Antibody replacements against a PqqD family chaperone

A glutamate on one of the target's helices stands out at this site: flanked by aspartates and close to a loop leucine, it draws side chains from both chains of the starting antibody Fv. The target is a PqqD family peptide modification chaperone from Nocardioides yefusunii, or possibly one domain of it. All structures and outcomes here come from computation, with nothing measured by experiment.

Target: MSNAADAPLPAAPAAGSGALSHSPDVAHTSVDPSGRHALVDLSSPSTPPRILAGPAAVIWECVDGSRDRAAVVAAVADEVGLSPDEVRDDVEGFVGELLGLGLLREGPA

Starting design: VH: QVKLVESGGGVVQPGRSLRLSCEASGFTSSNSVIHWVRQAPGKGLEWVAVITGSADKKYYADSVKGRFTISRDNSKNTVFMQMDSLRAEDTAVYYCHRFQIGEEGIADYWGQGTLVTVSS VL: DIQMTQSPSTLSASVGDRVTITCRASQSINNKQAWYQQKAGKAPKLLIYKAFHPASGVPSRFSGSGSETDFTLTISSLQPDDVATYYCQQRYGSPRTFGQGTKVEIK

In silico complex, binder last:
Amino acid sequence: MSNAADAPLPAAPAAGSGALSHSPDVAHTSVDPSGRHALVDLSSPSTPPRILAGPAAVIWECVDGSRDRAAVVAAVADEVGLSPDEVRDDVEGFVGELLGLGLLREGPA
Amino acid sequence: QVKLVESGGGVVQPGRSLRLSCEASGFTSSNSVIHWVRQAPGKGLEWVAVITGSADKKYYADSVKGRFTISRDNSKNTVFMQMDSLRAEDTAVYYCHRFQIGEEGIADYWGQGTLVTVSS
Amino acid sequence: DIQMTQSPSTLSASVGDRVTITCRASQSINNKQAWYQQKAGKAPKLLIYKAFHPASGVPSRFSGSGSETDFTLTISSLQPDDVATYYCQQRYGSPRTFGQGTKVEIK
Repeated sequence: MSNAADAPLPAAPAAGSGALSHSPDVAHTSVDPSGRHALVDLSSPSTPPRILAGPAAVIWECVDGSRDRAAVVAAVADEVGLSPDEVRDDVEGFVGELLGLGLLREGPA
Repeated sequence: QVKLVESGGGVVQPGRSLRLSCEASGFTSSNSVIHWVRQAPGKGLEWVAVITGSADKKYYADSVKGRFTISRDNSKNTVFMQMDSLRAEDTAVYYCHRFQIGEEGIADYWGQGTLVTVSS
Repeated sequence: DIQMTQSPSTLSASVGDRVTITCRASQSINNKQAWYQQKAGKAPKLLIYKAFHPASGVPSRFSGSGSETDFTLTISSLQPDDVATYYCQQRYGSPRTFGQGTKVEIK
């Protein structure tokens, strides 16, 4: 989504899933000015902190509690100056990884 | 490791056809958007065409619209460009190009290019 | 089509010099602008995306700036490895147009 020609998603129905949000069990802080994030799973205190960098950090910032997967793809595309099609597979892969690790949640909203 | 390889270039007379291929290997997201960009000898870069990963959208520069057709076979990780009704001004090195969003940010990848020469 | 106009066409500088290349878009492009480097005989490589952001692996001496229609690539201290042609591209509209290029040489 480098521009409006790639059209923001309409307000029509979400792609069969609800908004993504940060897990409430995760504490996070910025590690440096380059946008890295340290995430700590408070429900599993023996687990070392996870560092998000690059696109995972961008995705983390684009998950604001109101966006479904398609909206996160569009937000990341706009943030990096590419089209949604150019980033979709990578963004969905990272979102799936973060969901699998319990760092994100996906709900009915 | 990750690699794009163009093939199919050659020397042809005006009005003839060529088919270029761009084969991708080693990428974690295999069905990426692929752009074709060309560069005439001694000249700058010109964007030519793009195909989405699912091939549901295809776009062309006005200079090639109606003559070039982009397509893909995702089982072979290959994008094709059929070039019909070739003209002298189509003489260029043709690159395929993609972006990847990796762990350290955005990178792009280009093949080494394949030369198309259209001359009588 | 959105035109991208680069200046200068050719630039000659000494090792260690600060080098700037400018690019002007024919309309506002919402910072959907990129810089590419192309060394002789090689394919181009992304340097800067979304006007300001260095691509993966790009040395810190490269930076992008600007807004709306006016964009600048800066090399803070020119190195021999930076001899190349630099291209501006807009990624706001279709087609994704390039500037005509700026050739950077060491004197």

That glutamate is Glu86. Binder residues carry H: (heavy chain) or L: (light chain), and target residues have no prefix. Numbering is sequential along each chain. Each step modifies the incumbent, the best design so far, and its replacements are kept only if the variant takes over that role.

Step 1. Problem: H:Gln100 grazes Asp90 and H:Ile106 packs against Val80, both from CDR-H3. Verdict on H:p.Gln100Ser + H:p.Ile106Pro? Solution: Detrimental, by prediction. The serine hydrogen-bonds to Asp90 and the proline still meets Val80, but the pose shifts, and L:Lys50 and L:Arg91 lose their packing on Val80 and Leu82, respectively. That loss may outweigh the new bond.

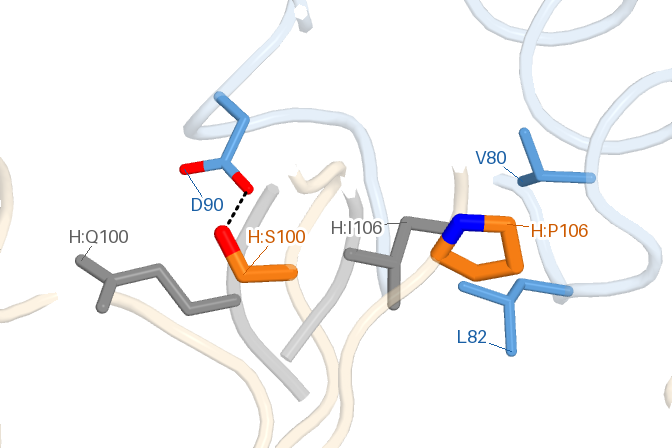
H:p.Ile106Pro and H:p.Gln100Ser with Val80, Leu82 and Asp90; old side chains are gray, new ones orange and target residues blue. Dashes in these pictures mark polar contacts in a single prediction; a bond that most other predictions lack is treated as absent in the text.

Step 2. Problem: H:Glu104 brushes Gly54 and Pro55, while framework residue L:Tyr49 rests on Val80. What happens to affinity when H:p.Glu104Trp + L:p.Tyr49Phe is introduced? Solution: Predicted affinity falls. The phenylalanine keeps Val80, the tryptophan only skims Pro55, and the pose moves. The added bulk seems to find no pocket, though the missing hydroxyl could also matter.

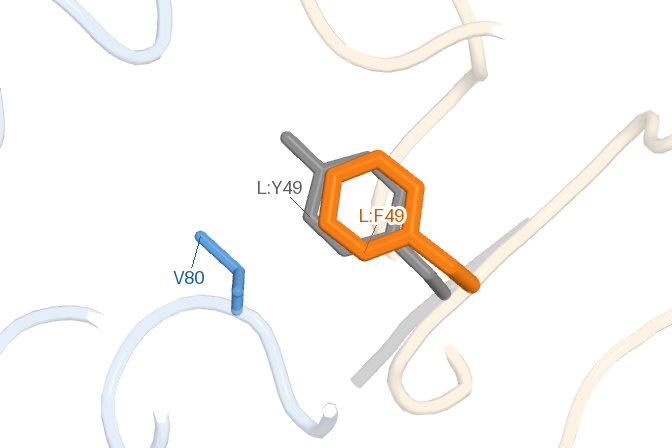
L:p.Tyr49Phe with Val80.

Step 3. Problem: L:Lys32 forms a salt bridge with Asp78 and lies against Gly81; L:Lys50 hydrogen-bonds to the Asp78 backbone and packs against Val80. What's the binding verdict on L:p.Lys32Thr + L:p.Lys50Arg? Solution: Very unfavorable: much weaker predicted binding. No reliable pose emerges. Threonine cannot form the salt bridge, and arginine's broader tip may fit poorly where lysine sits.

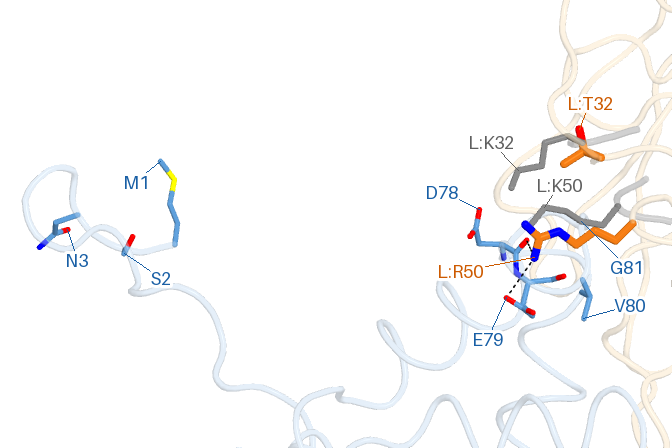
L:p.Lys50Arg and L:p.Lys32Thr with Asp78, Glu79, Val80 and Gly81.

Step 4. Problem: H:Ser29, in CDR-H1, lies against Asp89 and hydrogen-bonds to Asp90; H:Phe99, in CDR-H3, covers Leu82 and Glu86. Does the H:p.Ser29Thr + H:p.Phe99Leu variant bind less well than the incumbent? Solution: Yes, less well, in the model. The pose shifts, the threonine merely grazes Asp90, and the leucine reaches only Leu82. Both positions give up contacts, so either could be responsible.

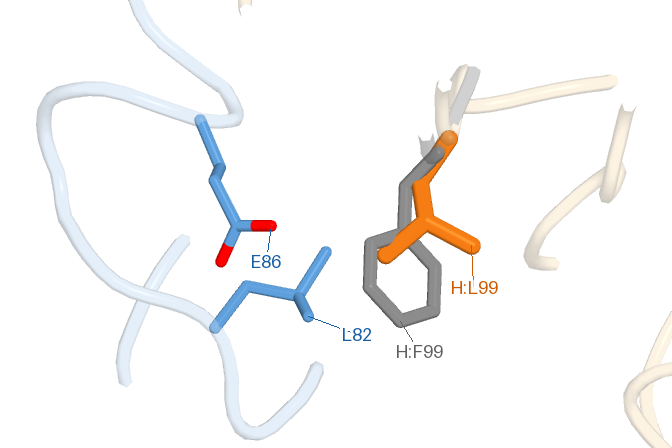
H:p.Phe99Leu with Leu82 and Glu86.

Step 5. Problem: L:Lys50, in CDR-L2, engages Val80 and the Asp78 backbone; L:Tyr92 has no lasting target contact. True or false: L:p.Lys50His + L:p.Tyr92Thr strengthens binding. Solution: False; predicted binding gets weaker. The pose is too uncertain to read. With arginine also faring poorly, lysine's slender reach may matter here, but neither substitute is tested alone.

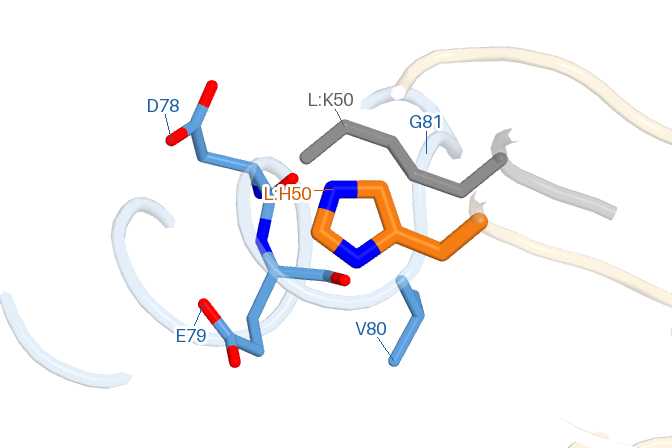
L:p.Lys50His with Asp78, Glu79, Val80 and Gly81.

Step 6. Problem: H:Ser29 sits at Asp89 and Asp90, and H:Phe99 spans Leu82 and Glu86. Verdict on H:p.Ser29Arg + H:p.Phe99Gly? Solution: Strongly detrimental, by prediction. The model finds no trustworthy pose. Glycine removes the whole ring, and arginine, despite its complementary charge, may be too large for the serine's place.

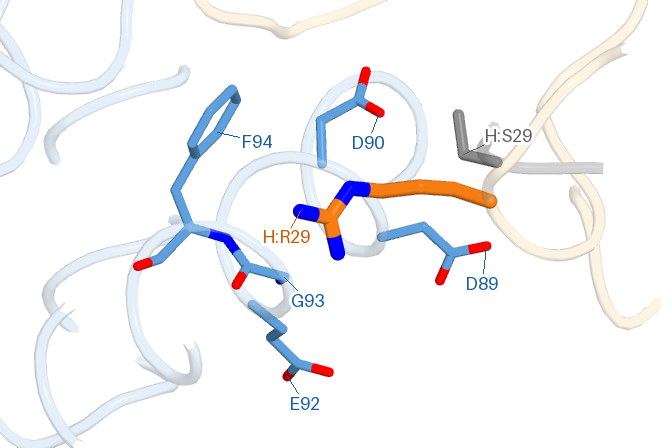
H:p.Ser29Arg, laid onto the incumbent's pose, with Asp89, Asp90 and Phe94.

Step 7. Problem: H:Phe99 packs against Leu82 and Glu86, while H:Gly102 just brushes Pro55. What happens to affinity with H:p.Phe99Tyr + H:p.Gly102Thr? Solution: Predicted affinity rises, and this variant becomes the incumbent. The tyrosine preserves both contacts, and the threonine lightly touches Pro55 and Phe94. A more polar ring may suit the acidic surroundings, or threonine may steady the loop; the contacts do not settle it.

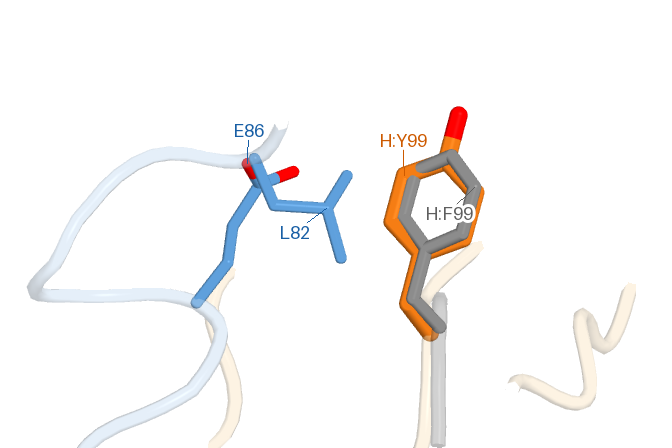
H:p.Phe99Tyr with Leu82 and Glu86.

Step 8. Problem: H:Ile106 now packs against Val80 and Leu82, and L:Arg91, in CDR-L3, only skims Val80, Gly81 and Leu82. What's the binding verdict on H:p.Ile106Leu + L:p.Arg91Leu? Solution: Favorable: stronger predicted binding, and a new incumbent. H:Leu106 bridges Pro55 and Leu82, L:Leu91 grazes Gly81 and Leu82, and L:Lys32 loses its salt bridge with Asp78. A better fit to this nonpolar patch plausibly outweighs that loss, though the credit cannot be divided.

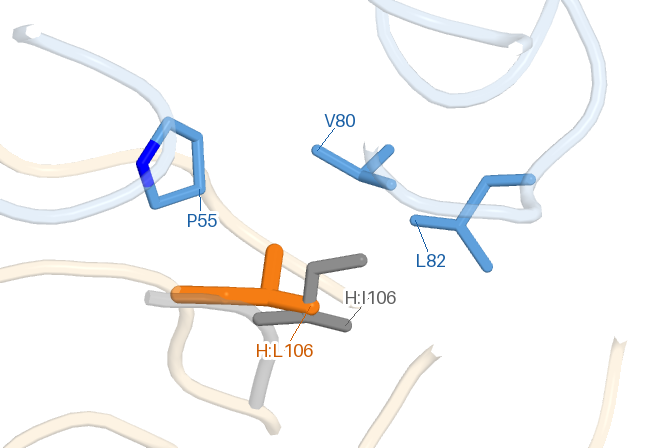
H:p.Ile106Leu with Pro55, Val80 and Leu82.

Step 9. Problem: H:Ser29 meets Asp89 and Asp90; H:Ile101 nestles among Pro55, Val87 and Asp90, its backbone hydrogen-bonded to Asp90. Does the H:p.Ser29Thr + H:p.Ile101Thr variant bind less well than the incumbent? Solution: Yes, far less well, by prediction. No dependable pose remains. A smaller, polar residue probably fills the isoleucine's niche poorly, though H:Thr29 also figures in the weaker variant of step 4.

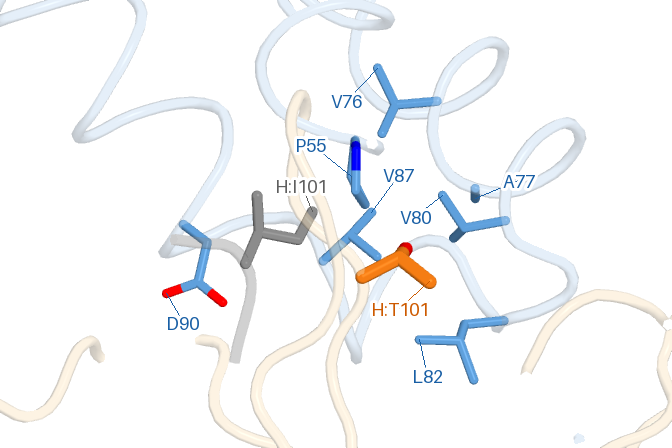
H:p.Ile101Thr, laid onto the incumbent's pose, with Pro55, Val87 and Asp90.

Step 10. Problem: H:Tyr99 covers Leu82 and Glu86, while L:Leu91 lightly touches Gly81 and Leu82. True or false: H:p.Tyr99Lys + L:p.Leu91Gly strengthens binding. Solution: False; modelled binding gets weaker. The lysine packs against Leu82 and forms a salt bridge with Glu86, while the glycine makes no stable contact. H:Arg98 also pairs with Asp90, and L:Lys50 gains Gly81 and the Glu79 backbone. These additions apparently cannot make up for the ring and leucine removed.

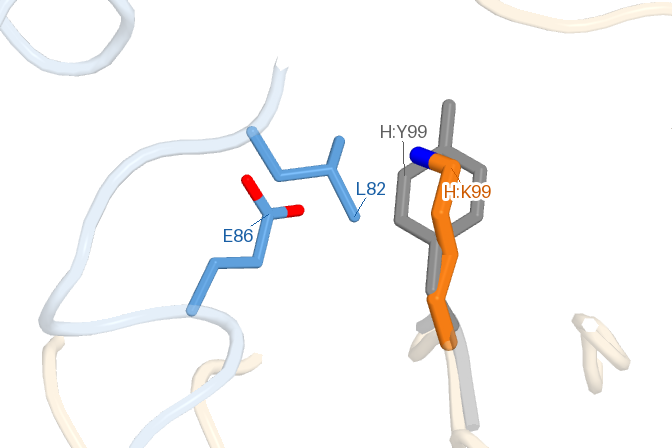
H:p.Tyr99Lys with Leu82 and Glu86.

Step 11. Problem: H:Val33, in CDR-H1, rests on Asp85 and Glu86, and H:Thr52, in CDR-H2, on Asp85. Verdict on H:p.Val33Thr + H:p.Thr52Asn? Solution: Neutral, by prediction, so the incumbent stays. The threonine keeps Glu86 and hydrogen-bonds to the Asp85 backbone; the asparagine packs against and hydrogen-bonds to Asp85. The new bonds may merely replace bonds to water.

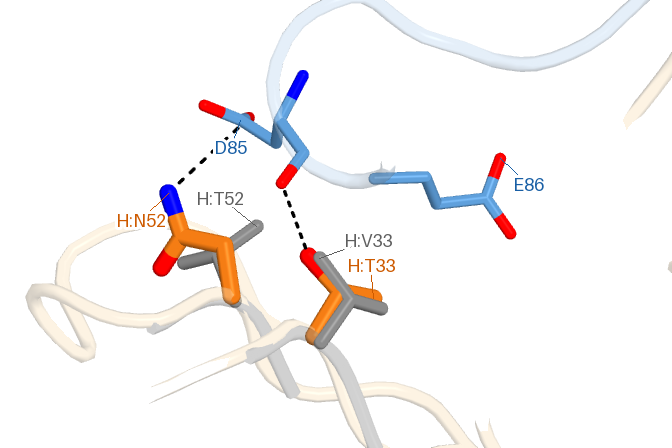
H:p.Val33Thr and H:p.Thr52Asn with Asp85 and Glu86.

Step 12. Problem: H:Thr52 leans on Asp85, and H:Glu104 now grazes Ala53. What happens to affinity with H:p.Thr52Asn + H:p.Glu104Asp? Solution: Predicted affinity holds about steady. The asparagine again hydrogen-bonds to Asp85, the aspartate still grazes Ala53, and H:Ile101 picks up Phe94. Both positions appear to tolerate conservative replacements.

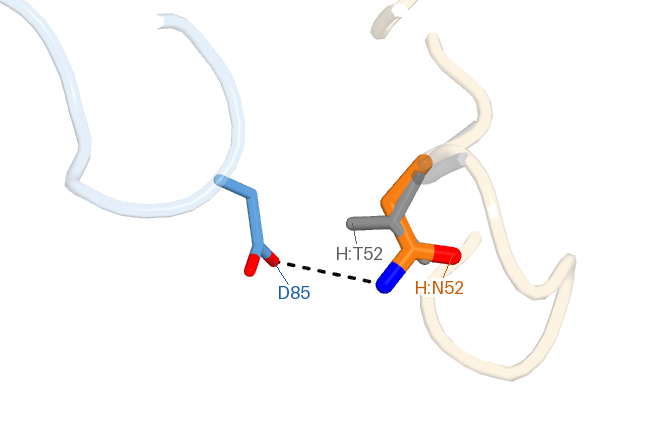
H:p.Thr52Asn with Asp85.

Step 13. Problem: H:Thr102 now brushes Ala53 and Ala56, and L:Arg96, in CDR-L3, forms a salt bridge with Glu86. What's the binding verdict on H:p.Thr102Leu + L:p.Arg96Glu? Solution: Indifferent: no real predicted change. The leucine brushes the same alanines, the glutamate leaves the target, and H:Leu106 loses Leu82. Possibly in compensation, the H:Ser30 and H:Asn31 backbones hydrogen-bond to Asp89, and H:Arg98 pairs with Asp90.

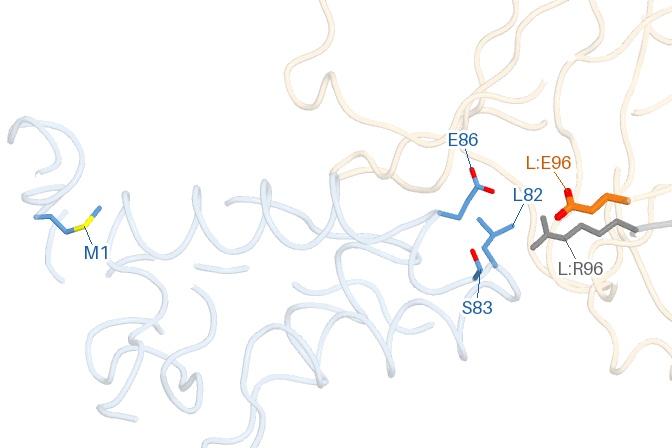
L:p.Arg96Glu with Leu82, Ser83 and Glu86.

Step 14. Problem: H:Arg98, at the base of CDR-H3, just reaches Asp90; L:Tyr49 now packs against Pro55 and Val80. Does the H:p.Arg98Leu + L:p.Tyr49Leu variant bind less well than the incumbent? Solution: Yes, much less well, in the model. H:Leu98 has no stable contact, L:Leu49 moves to Leu82, and L:Lys50 gains Gly81, while H:Ser29 loses its bond to Asp90. The cost may lie in losing the tyrosine, a positive charge near Asp90, or both.

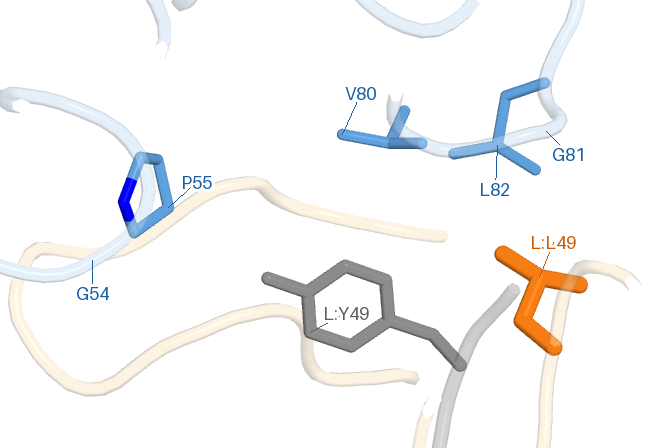
L:p.Tyr49Leu with Pro55, Val80 and Leu82.

Step 15. Problem: H:Tyr99 lies across Leu82 and Glu86, and L:Asn30, in CDR-L1, skims Asp78. True or false: H:p.Tyr99Val + L:p.Asn30Leu strengthens binding. Solution: False; predicted binding weakens. The valine only grazes Leu82, Glu86 and Asp90, and the leucine makes no lasting contact. H:Arg98 pairs with Asp90, H:Ile101 gains Ala56 and L:Lys50 gains Glu79, yet valine is probably too short to stand in for the ring.

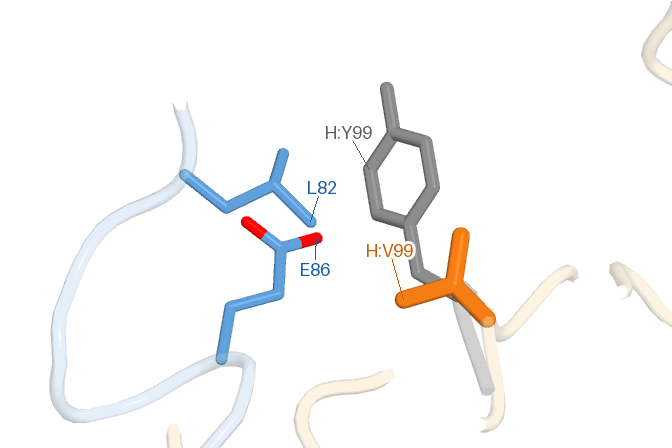
H:p.Tyr99Val with Leu82 and Glu86.

Step 16. Problem: H:Tyr99 packs against Leu82 and Glu86, and H:Ile101 against Pro55, Val87 and Asp90. Verdict on H:p.Tyr99Pro + H:p.Ile101Thr? Solution: Strongly detrimental, by prediction. No convincing pose is found. Both replacements remove nonpolar surface from the heart of the interface, and proline may also distort CDR-H3.

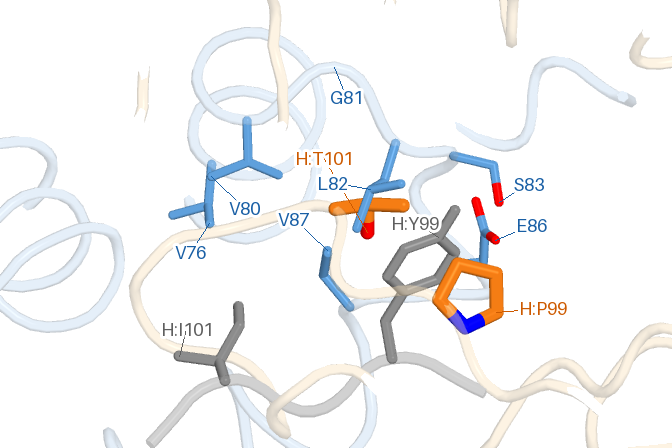
H:p.Ile101Thr and H:p.Tyr99Pro, laid onto the incumbent's pose, with Leu82, Glu86 and Val87.

Step 17. Problem: H:Ser54 has no stable target contact. H:Glu103 forms a salt bridge with Arg50, shares a backbone hydrogen bond with Ala53 and packs against Phe94, close to the like charge of Glu97. What happens to affinity with H:p.Ser54Asp + H:p.Glu103Lys? Solution: Predicted affinity holds about steady. The aspartate stays clear, while the lysine keeps Phe94 and pairs with Glu97, giving up Arg50 and Ala53. H:Ser29 switches its hydrogen bond from Asp90 to Asp89, and H:Ile101 gains Phe94. One salt bridge seems to substitute for the other.

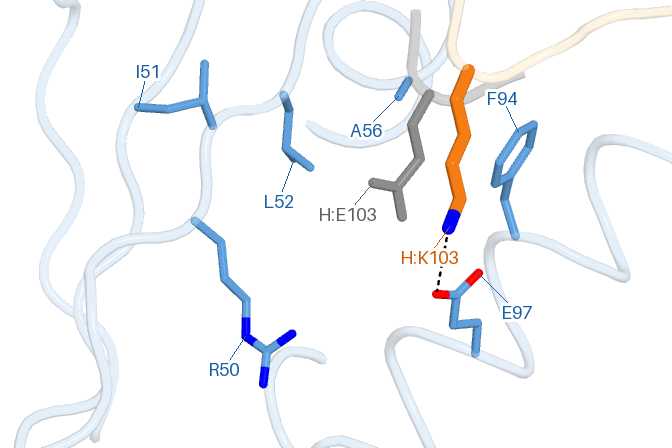
H:p.Glu103Lys with Arg50, Phe94 and Glu97.

The best design overall is that of step 8, carrying H:p.Phe99Tyr + H:p.Gly102Thr + H:p.Ile106Leu + L:p.Arg91Leu. It is predicted to bind far better than the starting design, and its modelled interface is moderately confident.

Final design: VH: QVKLVESGGGVVQPGRSLRLSCEASGFTSSNSVIHWVRQAPGKGLEWVAVITGSADKKYYADSVKGRFTISRDNSKNTVFMQMDSLRAEDTAVYYCHRYQITEEGLADYWGQGTLVTVSS VL: DIQMTQSPSTLSASVGDRVTITCRASQSINNKQAWYQQKAGKAPKLLIYKAFHPASGVPSRFSGSGSETDFTLTISSLQPDDVATYYCQQLYGSPRTFGQGTKVEIK

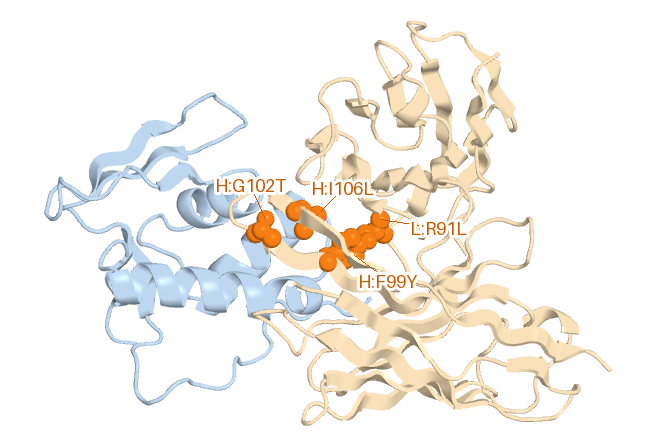
The whole final complex, with the target pale blue, the binder pale orange and side chains that differ from the start as orange spheres.

What does this target want? Since every step pairs replacements, lessons about single positions remain inferences. The predictions favor nonpolar cover of Pro55, Val80, Leu82 and Val87: an aromatic ring at H:99, isoleucine at H:101, leucine at H:106 and L:91, and tyrosine at L:49. Along the acidic stretch, they favor keeping small, polar H:Ser29 at Asp89 and Asp90, L:Lys50 at the Asp78 backbone and H:Arg98 near Asp90. H:His35 hydrogen-bonds to Glu86 and H:Lys57 pairs with Asp85, but neither is varied.

There is latitude at H:33, H:52, H:54 and H:102, and even charge reversals at H:103 and L:96 appear tolerated. The predictions argue against a nonaromatic residue at H:99, a polar one at H:101, a larger one at H:29 and proline in CDR-H3, and against giving up packing around Leu82 just to gain a hydrogen bond or salt bridge.